# A Helical Minibinder Against a DUF3990 Protein

The target is a DUF3990 domain-containing protein from Bacillales.

Target sequence: MLRDLRALKEMQFRLNTTWYHGTFKDSYEHIKANGIDVGLGIALKRKLDFGPGFYLTSRQQQAERFILGKQNVSLLSKKRTPCVIVYEIDMEKLLSDFKGAYFLDFDKDFADFVAENRKAPGLRHSHDFVFGKVADGTELVQATNLYRENRLSDAAYLKKIVNKKFADDDQLSIHNSGISAIMKEINMYEL

Starting binder: SLYDELVAEAELVRYYVEELTDEFLGYAEEIKNSGESEEEIDRRMRELFDEYIDLLADYYGSGEF

Predicted starting complex, target first:
């Protein structure tokens, strides 16, 4: 039964061709003209759940909430126009031509992976893409430090980084710019 | 100073995003000249720089959703 549930989640991933990215209009225009550049995230020493990369969600409202939230709290972003890019991804080619990893549950494997990727800058895995749950919460950085120091159990750490209100949030991180060749912008709308 | 360090770092990564970098430098100068304590200036400078880096990542397609 548990393996059947994981197989169902992986099948749902394979069947979902529509992906969303919340951003600002000037970033959209640059990405449209020049493509994504996952290597720059490494150079900027980004510490993200699945490492430096270009992140998408299957959930339209998640992308909207994210970018509106960023606009609201940011001095540099207050005057920028929030927007959402809608991509269609050839999921058959994604799964056949690229190497992926999956963190479909809030479990020890997810906790360990997030903590490892947030530990230091750089891309700390060899996957071309990663799909899974989202770590969230005001205590994320502090809890991650404690977890790495073996001062929190995985259960206690997960409790601090799961936002129960948005537990169905997801993310698809792109770590190989070659994936851009199987992504197609099908819409963009401003918020 | 923290101001000097962060301004120098912004200049190093400037090459494609002059408008964003100019906005950062403008707000950085306002914070430096605010008359606030050094501790408050440092706090605000760190906050501004973190925003700047996040937006650079977003601009180049290395950002969160």
């Amino acid at each position: 039964m548990l393996r059947d549930l994981r197989a169902l989640k992986e099948m749902q991933f394979r069947l979902n061709t529509t992906w969303y990215h919340g951003t600002f209009k000037d970033s959209y225009e640059h990405i449209k003209a020049n493509g994504i550049d996952v290597g720059l995230g490494i150079a900027l020493k980004r510490k993200l759940d699945f490492g430096p990369g270009f992140y998408l969600t299957s959930r339209q409202q998640q992308a909207e909430r994210f970018i509106l939230g960023k606009q609201n709290v940011s001095l540099l972003s207050k005057k920028r126009t929030p927007c959402v890019i809608v991509y269609e991804i050839d999921m058959e080619k994604l799964l056949s031509d690229f190497k992926g990893a999956y963190f479909l549950d809030f479990d020890k494997d997810f906790a360990d992976f997030v903590a490892e990727n947030r530990k230091a800058p750089g891309l700390r895995h060899s996957h071309d893409f990663v799909f899974g749950k989202v770590a969230d919460g005001t205590e994320l950085v502090q809890a991650t430090n404690l977890y790495r120091e073996n001062r929190l159990s995985d259960a206690a750490y997960l409790k601090k980084i799961v936002n129960k209100k948005f537990a169905d949030d997801d993310q698809l991180s792109i770590h190989n710019s070659g994936i851009s060749a199987i992504m197609k912008e099908i819409n963009m709308y401003e918020l | 100073s923290l101001y000097d360090e962060l301004v120098a770092e912004a200049e190093l990564v400037r090459y494609y995003v002059e408008e964003l970098t100019d906005e950062f430098l403008g707000y950085a100068e306002e914070i430096k000249n605010s008359g606030e304590s050094e501790e408050e200036i440092d706090r605000r400078m760190r906050e501004l720089f973190d925003e700047y880096i996040d937006l650079l990542a977003d601009y180049y397609g290395s950002g969160e959703f």

The 65-residue binder has three helices and a short tail. Helix 3 supplies most contacts, running from the target's Ser74–Leu76 loop toward its His30 and Leu40. Helix 2 also reaches that loop, while the tail lays Phe65 against the target's strands. All structures are computed, and every effect described is a prediction, not a measurement.

Each variant is compared with the working design, the best so far, which stays in place unless outperformed. Substitutions always refer to the binder.

## The tail and the helices leading to it

Problem: What does Tyr59Met + Glu64Phe do, in helix 3 and the tail?

Solution: It is predicted to weaken binding. Met59 still lies against target Asp26 and His30, and Phe64 adds target Tyr55 to its neighbours Leu48 and Phe66. However, binder Asp54 loses its salt bridge to target Lys70, and binder Phe65 leaves target Val134. Neither substitution can be blamed alone.

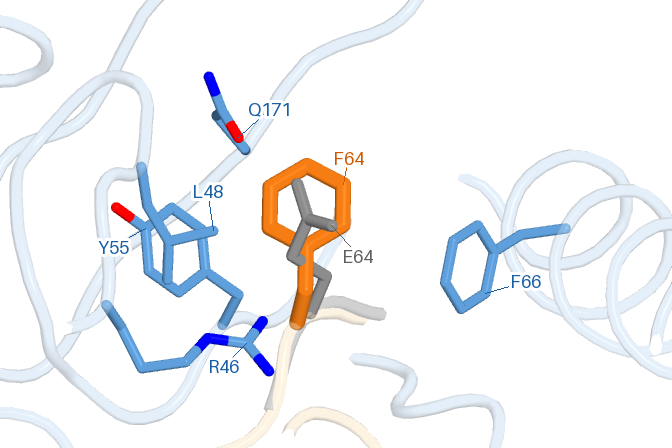
Glu64Phe near target Leu48, Tyr55 and Phe66, with the old side chain gray, the new one orange and target residues blue. Here and below, any dashes link polar atoms that lie close in one sampled model; some don't hold up in repeat predictions, and the text doesn't count them.

Problem: Does the charge reversal Glu19Lys in helix 2 matter?

Solution: Predicted binding is essentially unchanged. Neither side chain holds a steady target contact, which probably explains the tolerance despite a few contacts shifting elsewhere.

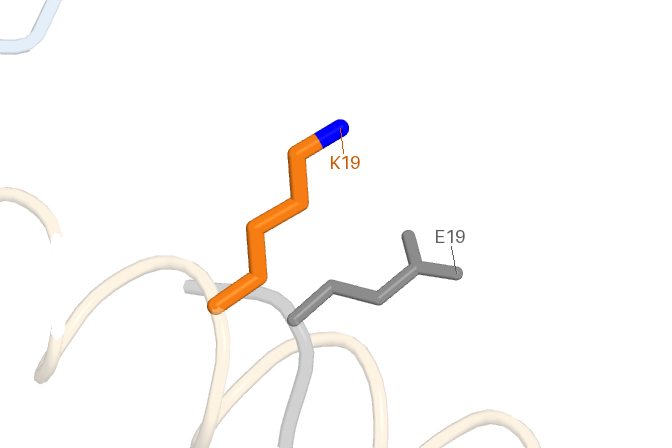
Glu19Lys, with no target residue close enough to draw.

Problem: How does Glu51Met in helix 3 fare?

Solution: It underperforms badly in silico, with no reliable bound pose. Glu51 hydrogen-bonds to target Ser74 and the Leu75 backbone. Methionine has similar length but lacks the carboxylate oxygens that accept such bonds.

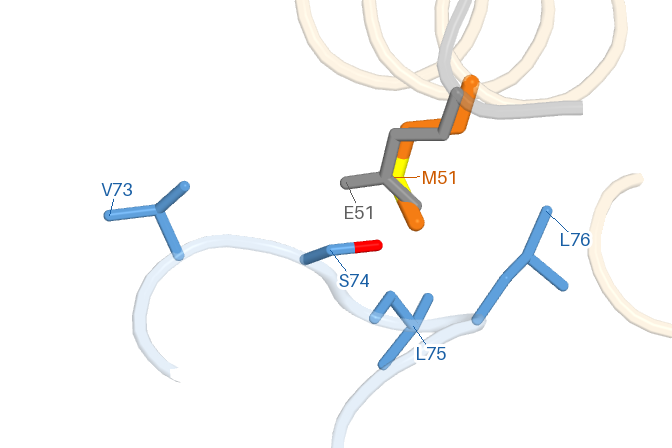
Glu51Met laid onto the earlier pose, beside target Val73, Ser74, Leu75 and Leu76.

Problem: What follows from Glu23Met in helix 2?

Solution: Binding is predicted to weaken. A salt bridge with target Arg80 gives way to packing against target Leu76, and binder Glu51 loses its backbone bond to target Leu75. The nonpolar gain apparently cannot repay the polar losses.

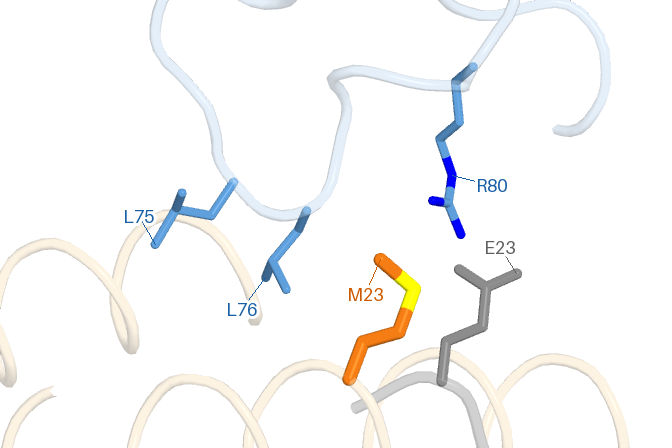
Glu23Met near target Leu75, Leu76 and Arg80.

Problem: What happens with Tyr59Ser in helix 3?

Solution: The variant underperforms in silico, and its placement is uncertain. Tyrosine rests against target Asp26 and His30, a surface that serine is probably too small to cover.

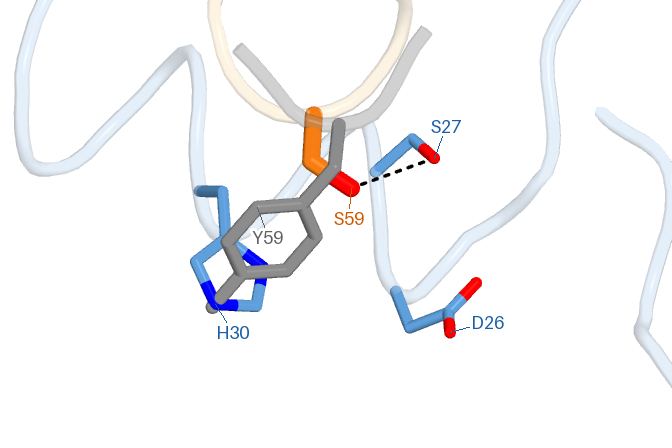
Tyr59Ser near target Asp26, Ser27 and His30.

Problem: How does Phe65Pro at the tail's tip compare?

Solution: It is predicted to weaken binding. Proline keeps target Tyr55, Leu56 and Thr57 but loses Gln62, Phe66, Val134 and Gln171. The backbone bond to target Gly22 also disappears. A smaller ring and a less adaptable backbone seem ill suited to this pocket.

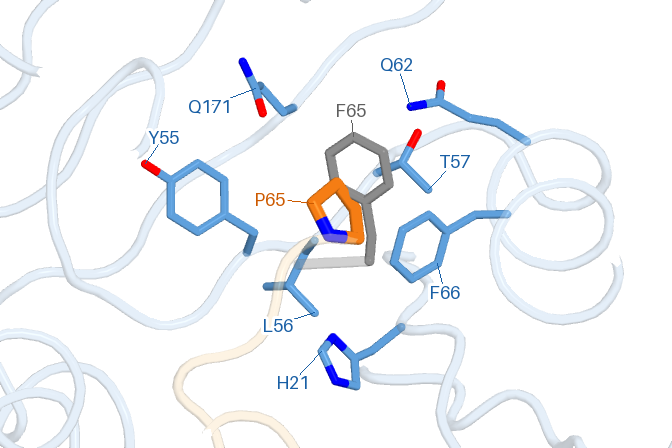
Phe65Pro among target residues including Tyr55, Leu56, Thr57 and Phe66.

## Helix 1 and the surrounding contacts

Problem: What is the effect of Tyr16Leu in helix 1?

Solution: It is predicted to strengthen binding greatly and becomes the working design. Tyrosine has no steady target contact, whereas leucine packs against target Leu40, plausibly because its compact, nonpolar shape fits better. Binder Leu48 also gains target Leu75, and binder Ser62 bonds to the target's Val38 backbone.

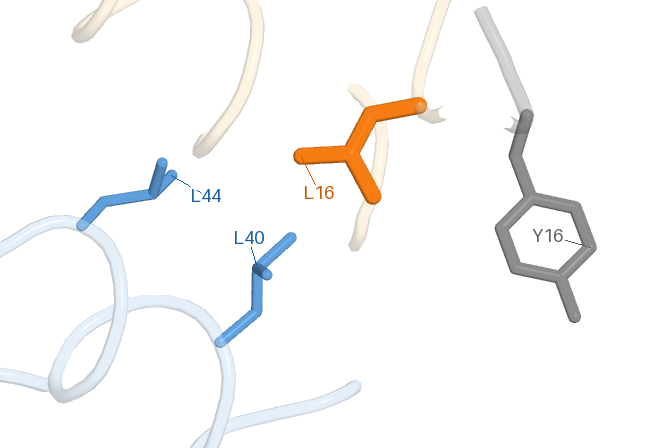
Tyr16Leu near target Leu40 and Leu44.

Problem: How does helix 3 respond to Asp54Glu + Tyr59Gly?

Solution: The pair underperforms severely in silico, leaving no trustworthy pose. One substitution lengthens the acid paired with target Arg46. The other removes the ring against target Asp26 and His30 and may loosen the helix. Their shares cannot be separated.

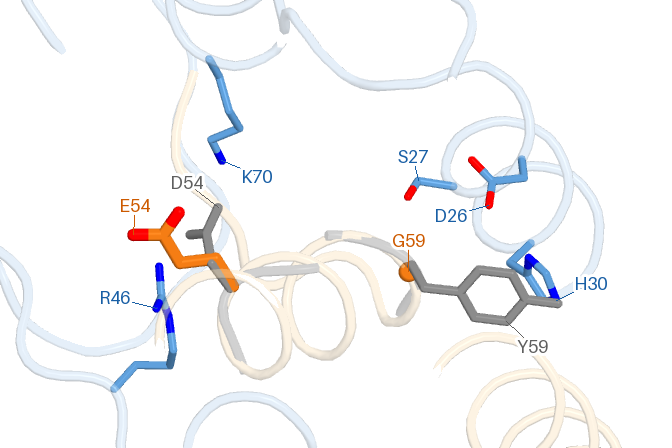
Tyr59Gly + Asp54Glu near target Asp26, Ser27, His30, Arg46 and Lys70.

Problem: What comes of Glu23Asp, which shortens the side chain by one carbon?

Solution: Predicted binding weakens sharply. Aspartate pairs with target Lys79 instead of Arg80, and binder Leu16 loses target Leu40, although binder Glu64 gains a bridge to target Arg46. Taken with the methionine result, this suggests that position 23 needs both charge and reach.

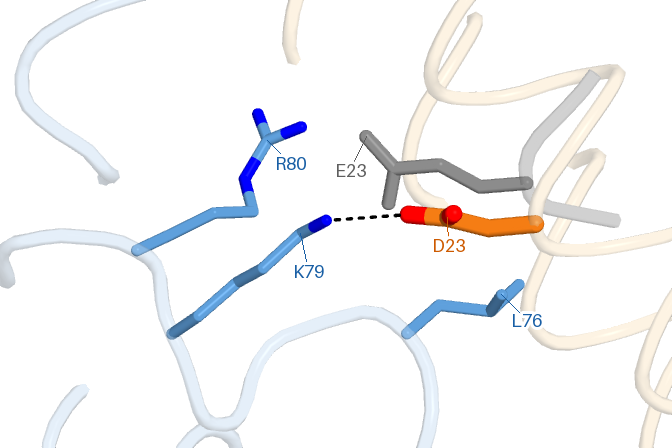
Glu23Asp near target Leu76, Lys79 and Arg80.

Problem: Where does Leu16Tyr + Glu64Met leave the design?

Solution: It underperforms by a wide margin in silico. Restoring tyrosine removes the contact with target Leu40, while Met64 touches target Leu48 and Phe66 just as glutamate does. The earlier result at position 16 makes the reversal the likelier cause, though methionine may contribute.

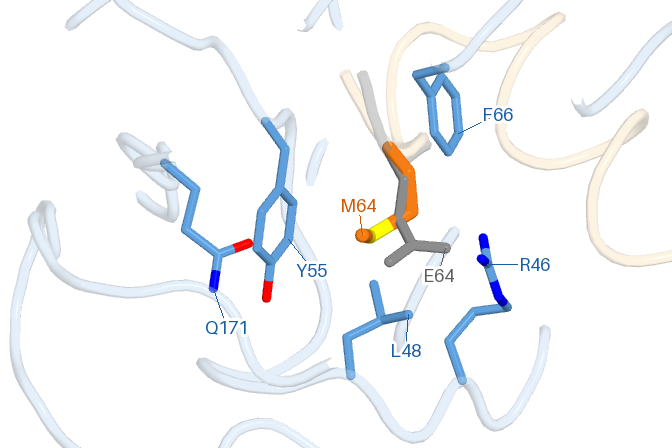
Glu64Met near target Arg46, Leu48, Tyr55 and Phe66.

## Along helix 3

Problem: What does removing a hydroxyl through Tyr59Phe do?

Solution: It is predicted to weaken binding. Phenylalanine keeps the packing against target Asp26 and His30 and the backbone bonds to Ser27 and His30. Only binder Ser62's bond to target Val38 disappears, so the local contacts do not explain the preference for tyrosine.

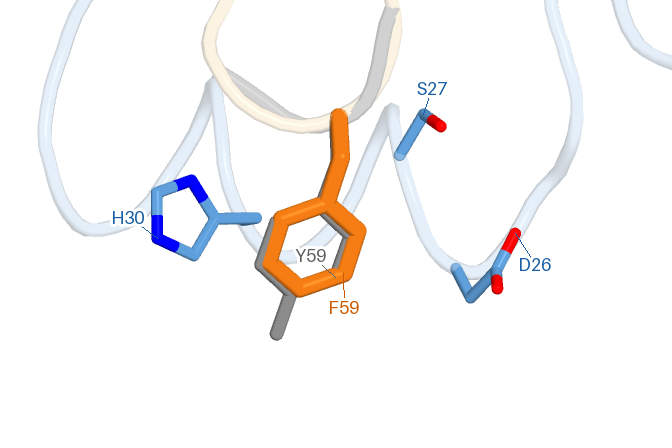
Tyr59Phe near target Asp26, Ser27 and His30.

Problem: What is the result of Leu48Arg?

Solution: The variant falls far behind in silico and cannot be placed with confidence. Binder Leu48 nestles against target Leu75 and Leu76, a greasy surface that probably offers a charged group little compensation for shedding water.

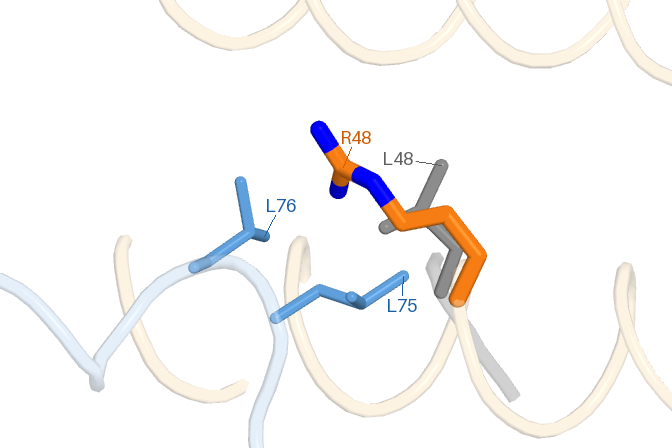
Leu48Arg laid onto the earlier pose, beside target Leu75 and Leu76.

Problem: How does Ala57Lys perform?

Solution: Much weaker binding is predicted, without a dependable pose. Alanine sits against target Arg46, so a long, positive side chain likely brings both crowding and repulsion.

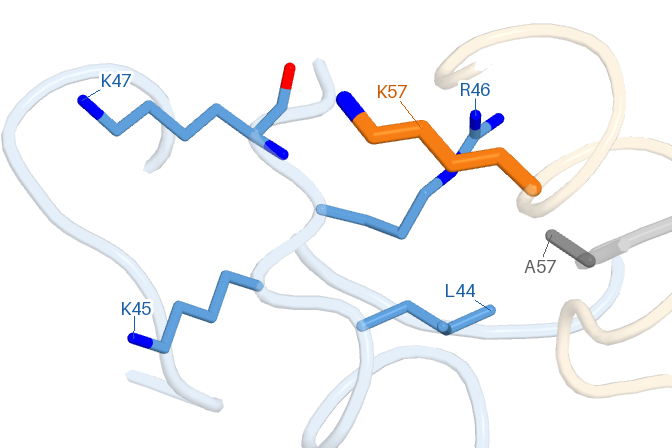
Ala57Lys laid onto the earlier pose, near target Leu44, Lys45, Arg46 and Lys47.

Problem: What about the smaller polar residue in Glu51Thr?

Solution: It underperforms heavily in silico, and the pose is unresolved. Threonine can hydrogen-bond but is probably too short to replace glutamate at target Ser74 and Leu75. With methionine also losing, neither length nor polarity alone seems enough.

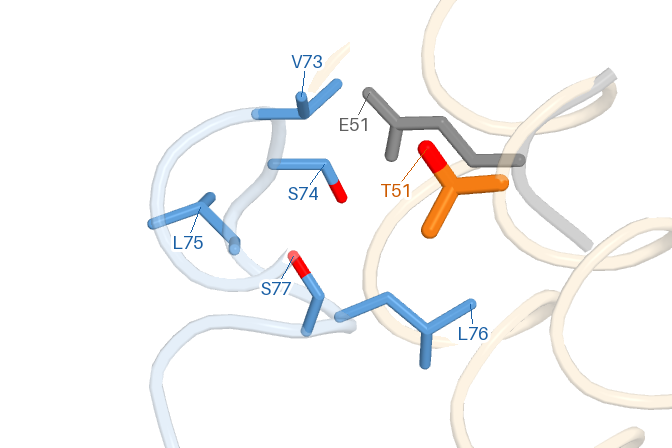
Glu51Thr beside the target stretch from Val73 to Ser77.

Problem: What does a negative charge do in Ala57Asp?

Solution: Binding is predicted to weaken. Aspartate gains a salt bridge with target Arg46 and touches Leu44, but binder Ser62 trades its bonds to target Val38 and Gly41 for one to Gly53. Since lysine also loses, small size may matter more here than matching charge.

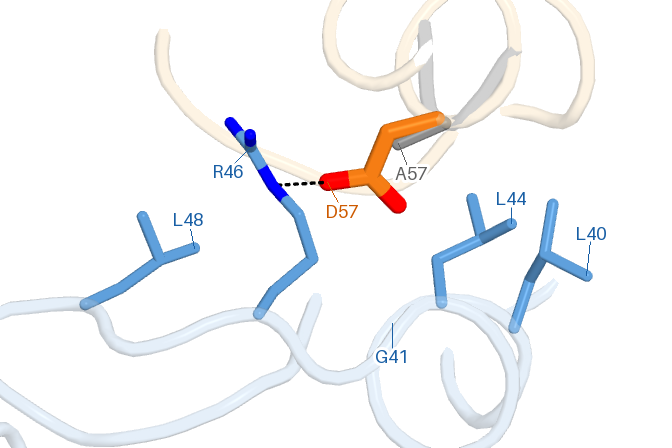
Ala57Asp near target Gly41, Leu44 and Arg46.

## Helix 2, the loops and helix 1

Problem: How does Phe24Ile in helix 2 affect the design?

Solution: It is predicted to weaken binding greatly, and no convincing pose emerges. Phe24 only grazes target Leu76, so direct contact hardly explains the loss. The ring may instead support the binder's own helical packing.

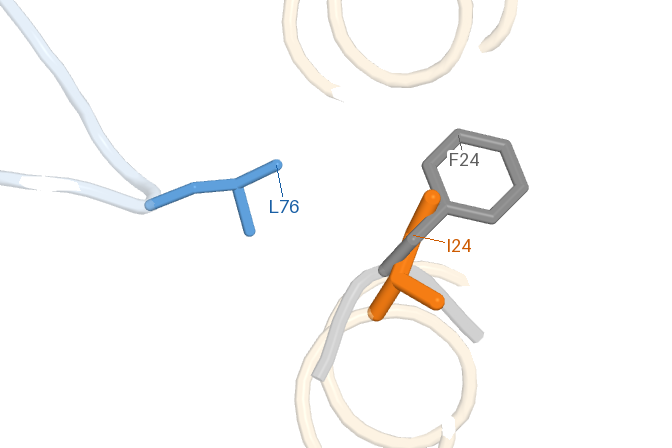
Phe24Ile near target Leu76.

Problem: What happens with Ser62His in the tail?

Solution: It underperforms in silico. Serine hydrogen-bonds to the backbone of target Asp37, Val38 and Gly41. Histidine instead packs against target Val38, Gly41, Pro52 and Gly53 and bonds to Arg46 and Gly53, while neighbouring backbone bonds to target Ser27 and Asp37 vanish. The bulkier ring may displace a closely fitted turn.

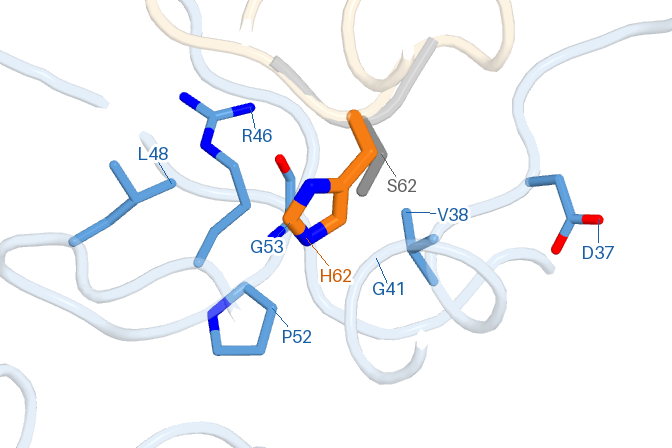
Ser62His among target residues including Asp37, Val38, Gly41 and Gly53.

Problem: What does Val13Ile + Val17Asn do, in helix 1 and the following loop?

Solution: The pair outperforms the working design in silico and replaces it. Neither valine has a steady target contact; Ile13 just brushes target Leu44, and Asn17 makes no lasting contact. Binder Gly63 gains a backbone bond to target Gly53, while binder Gly61 loses one to Asp37. These shifts do not clearly explain the gain, and neither substitution can be credited alone.

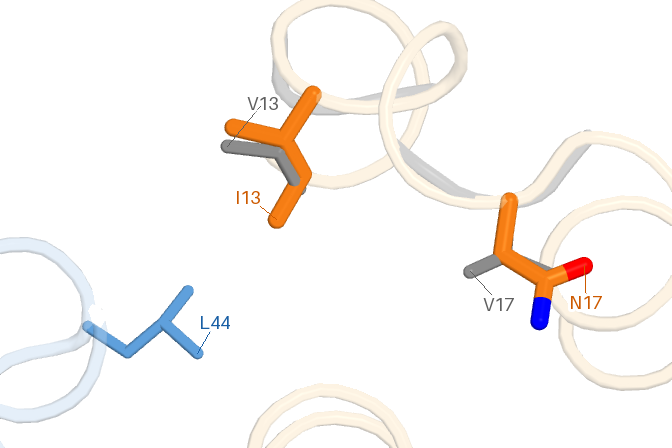
Val13Ile + Val17Asn near target Leu44.

## The whole interface

The best design carries Val13Ile + Tyr16Leu + Val17Asn. It far outperforms the start in silico, with a confidently predicted interface.

Final binder: SLYDELVAEAELIRYLNEELTDEFLGYAEEIKNSGESEEEIDRRMRELFDEYIDLLADYYGSGEF

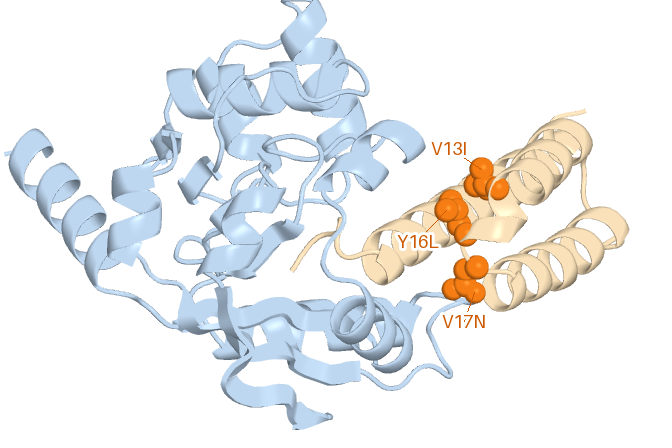
The final complex, with the target pale blue, the binder pale orange and the side chains that differ from the start as orange spheres.

The predictions favor nonpolar side chains against the target's leucines: binder Leu16 on target Leu40, and binder Leu48 on target Leu75 and Leu76. Binder Tyr27, Ile53, Leu55 and Leu56 add packing, though they are untested. Rings are preferred at binder Tyr59, against target Asp26 and His30, and at Phe65, in the pocket around target Tyr55 and Phe66. Binder Phe24 is worth keeping despite its slight contact.

Polar sites appear to need the reach of glutamate, with binder Glu23 meeting target Arg80 and binder Glu51 meeting target Ser74 and the Leu75 backbone. Binder Asp54 and Asp58 supply further acids opposite target Arg46 and Lys70. Small residues are favored at binder Ala57 and Ser62, while position 19 tolerates either charge.

The predictions argue against shortening or neutralizing those two glutamates, putting charge against the Leu75–Leu76 patch, replacing the rings, or enlarging the small residues, even when the change adds a new contact.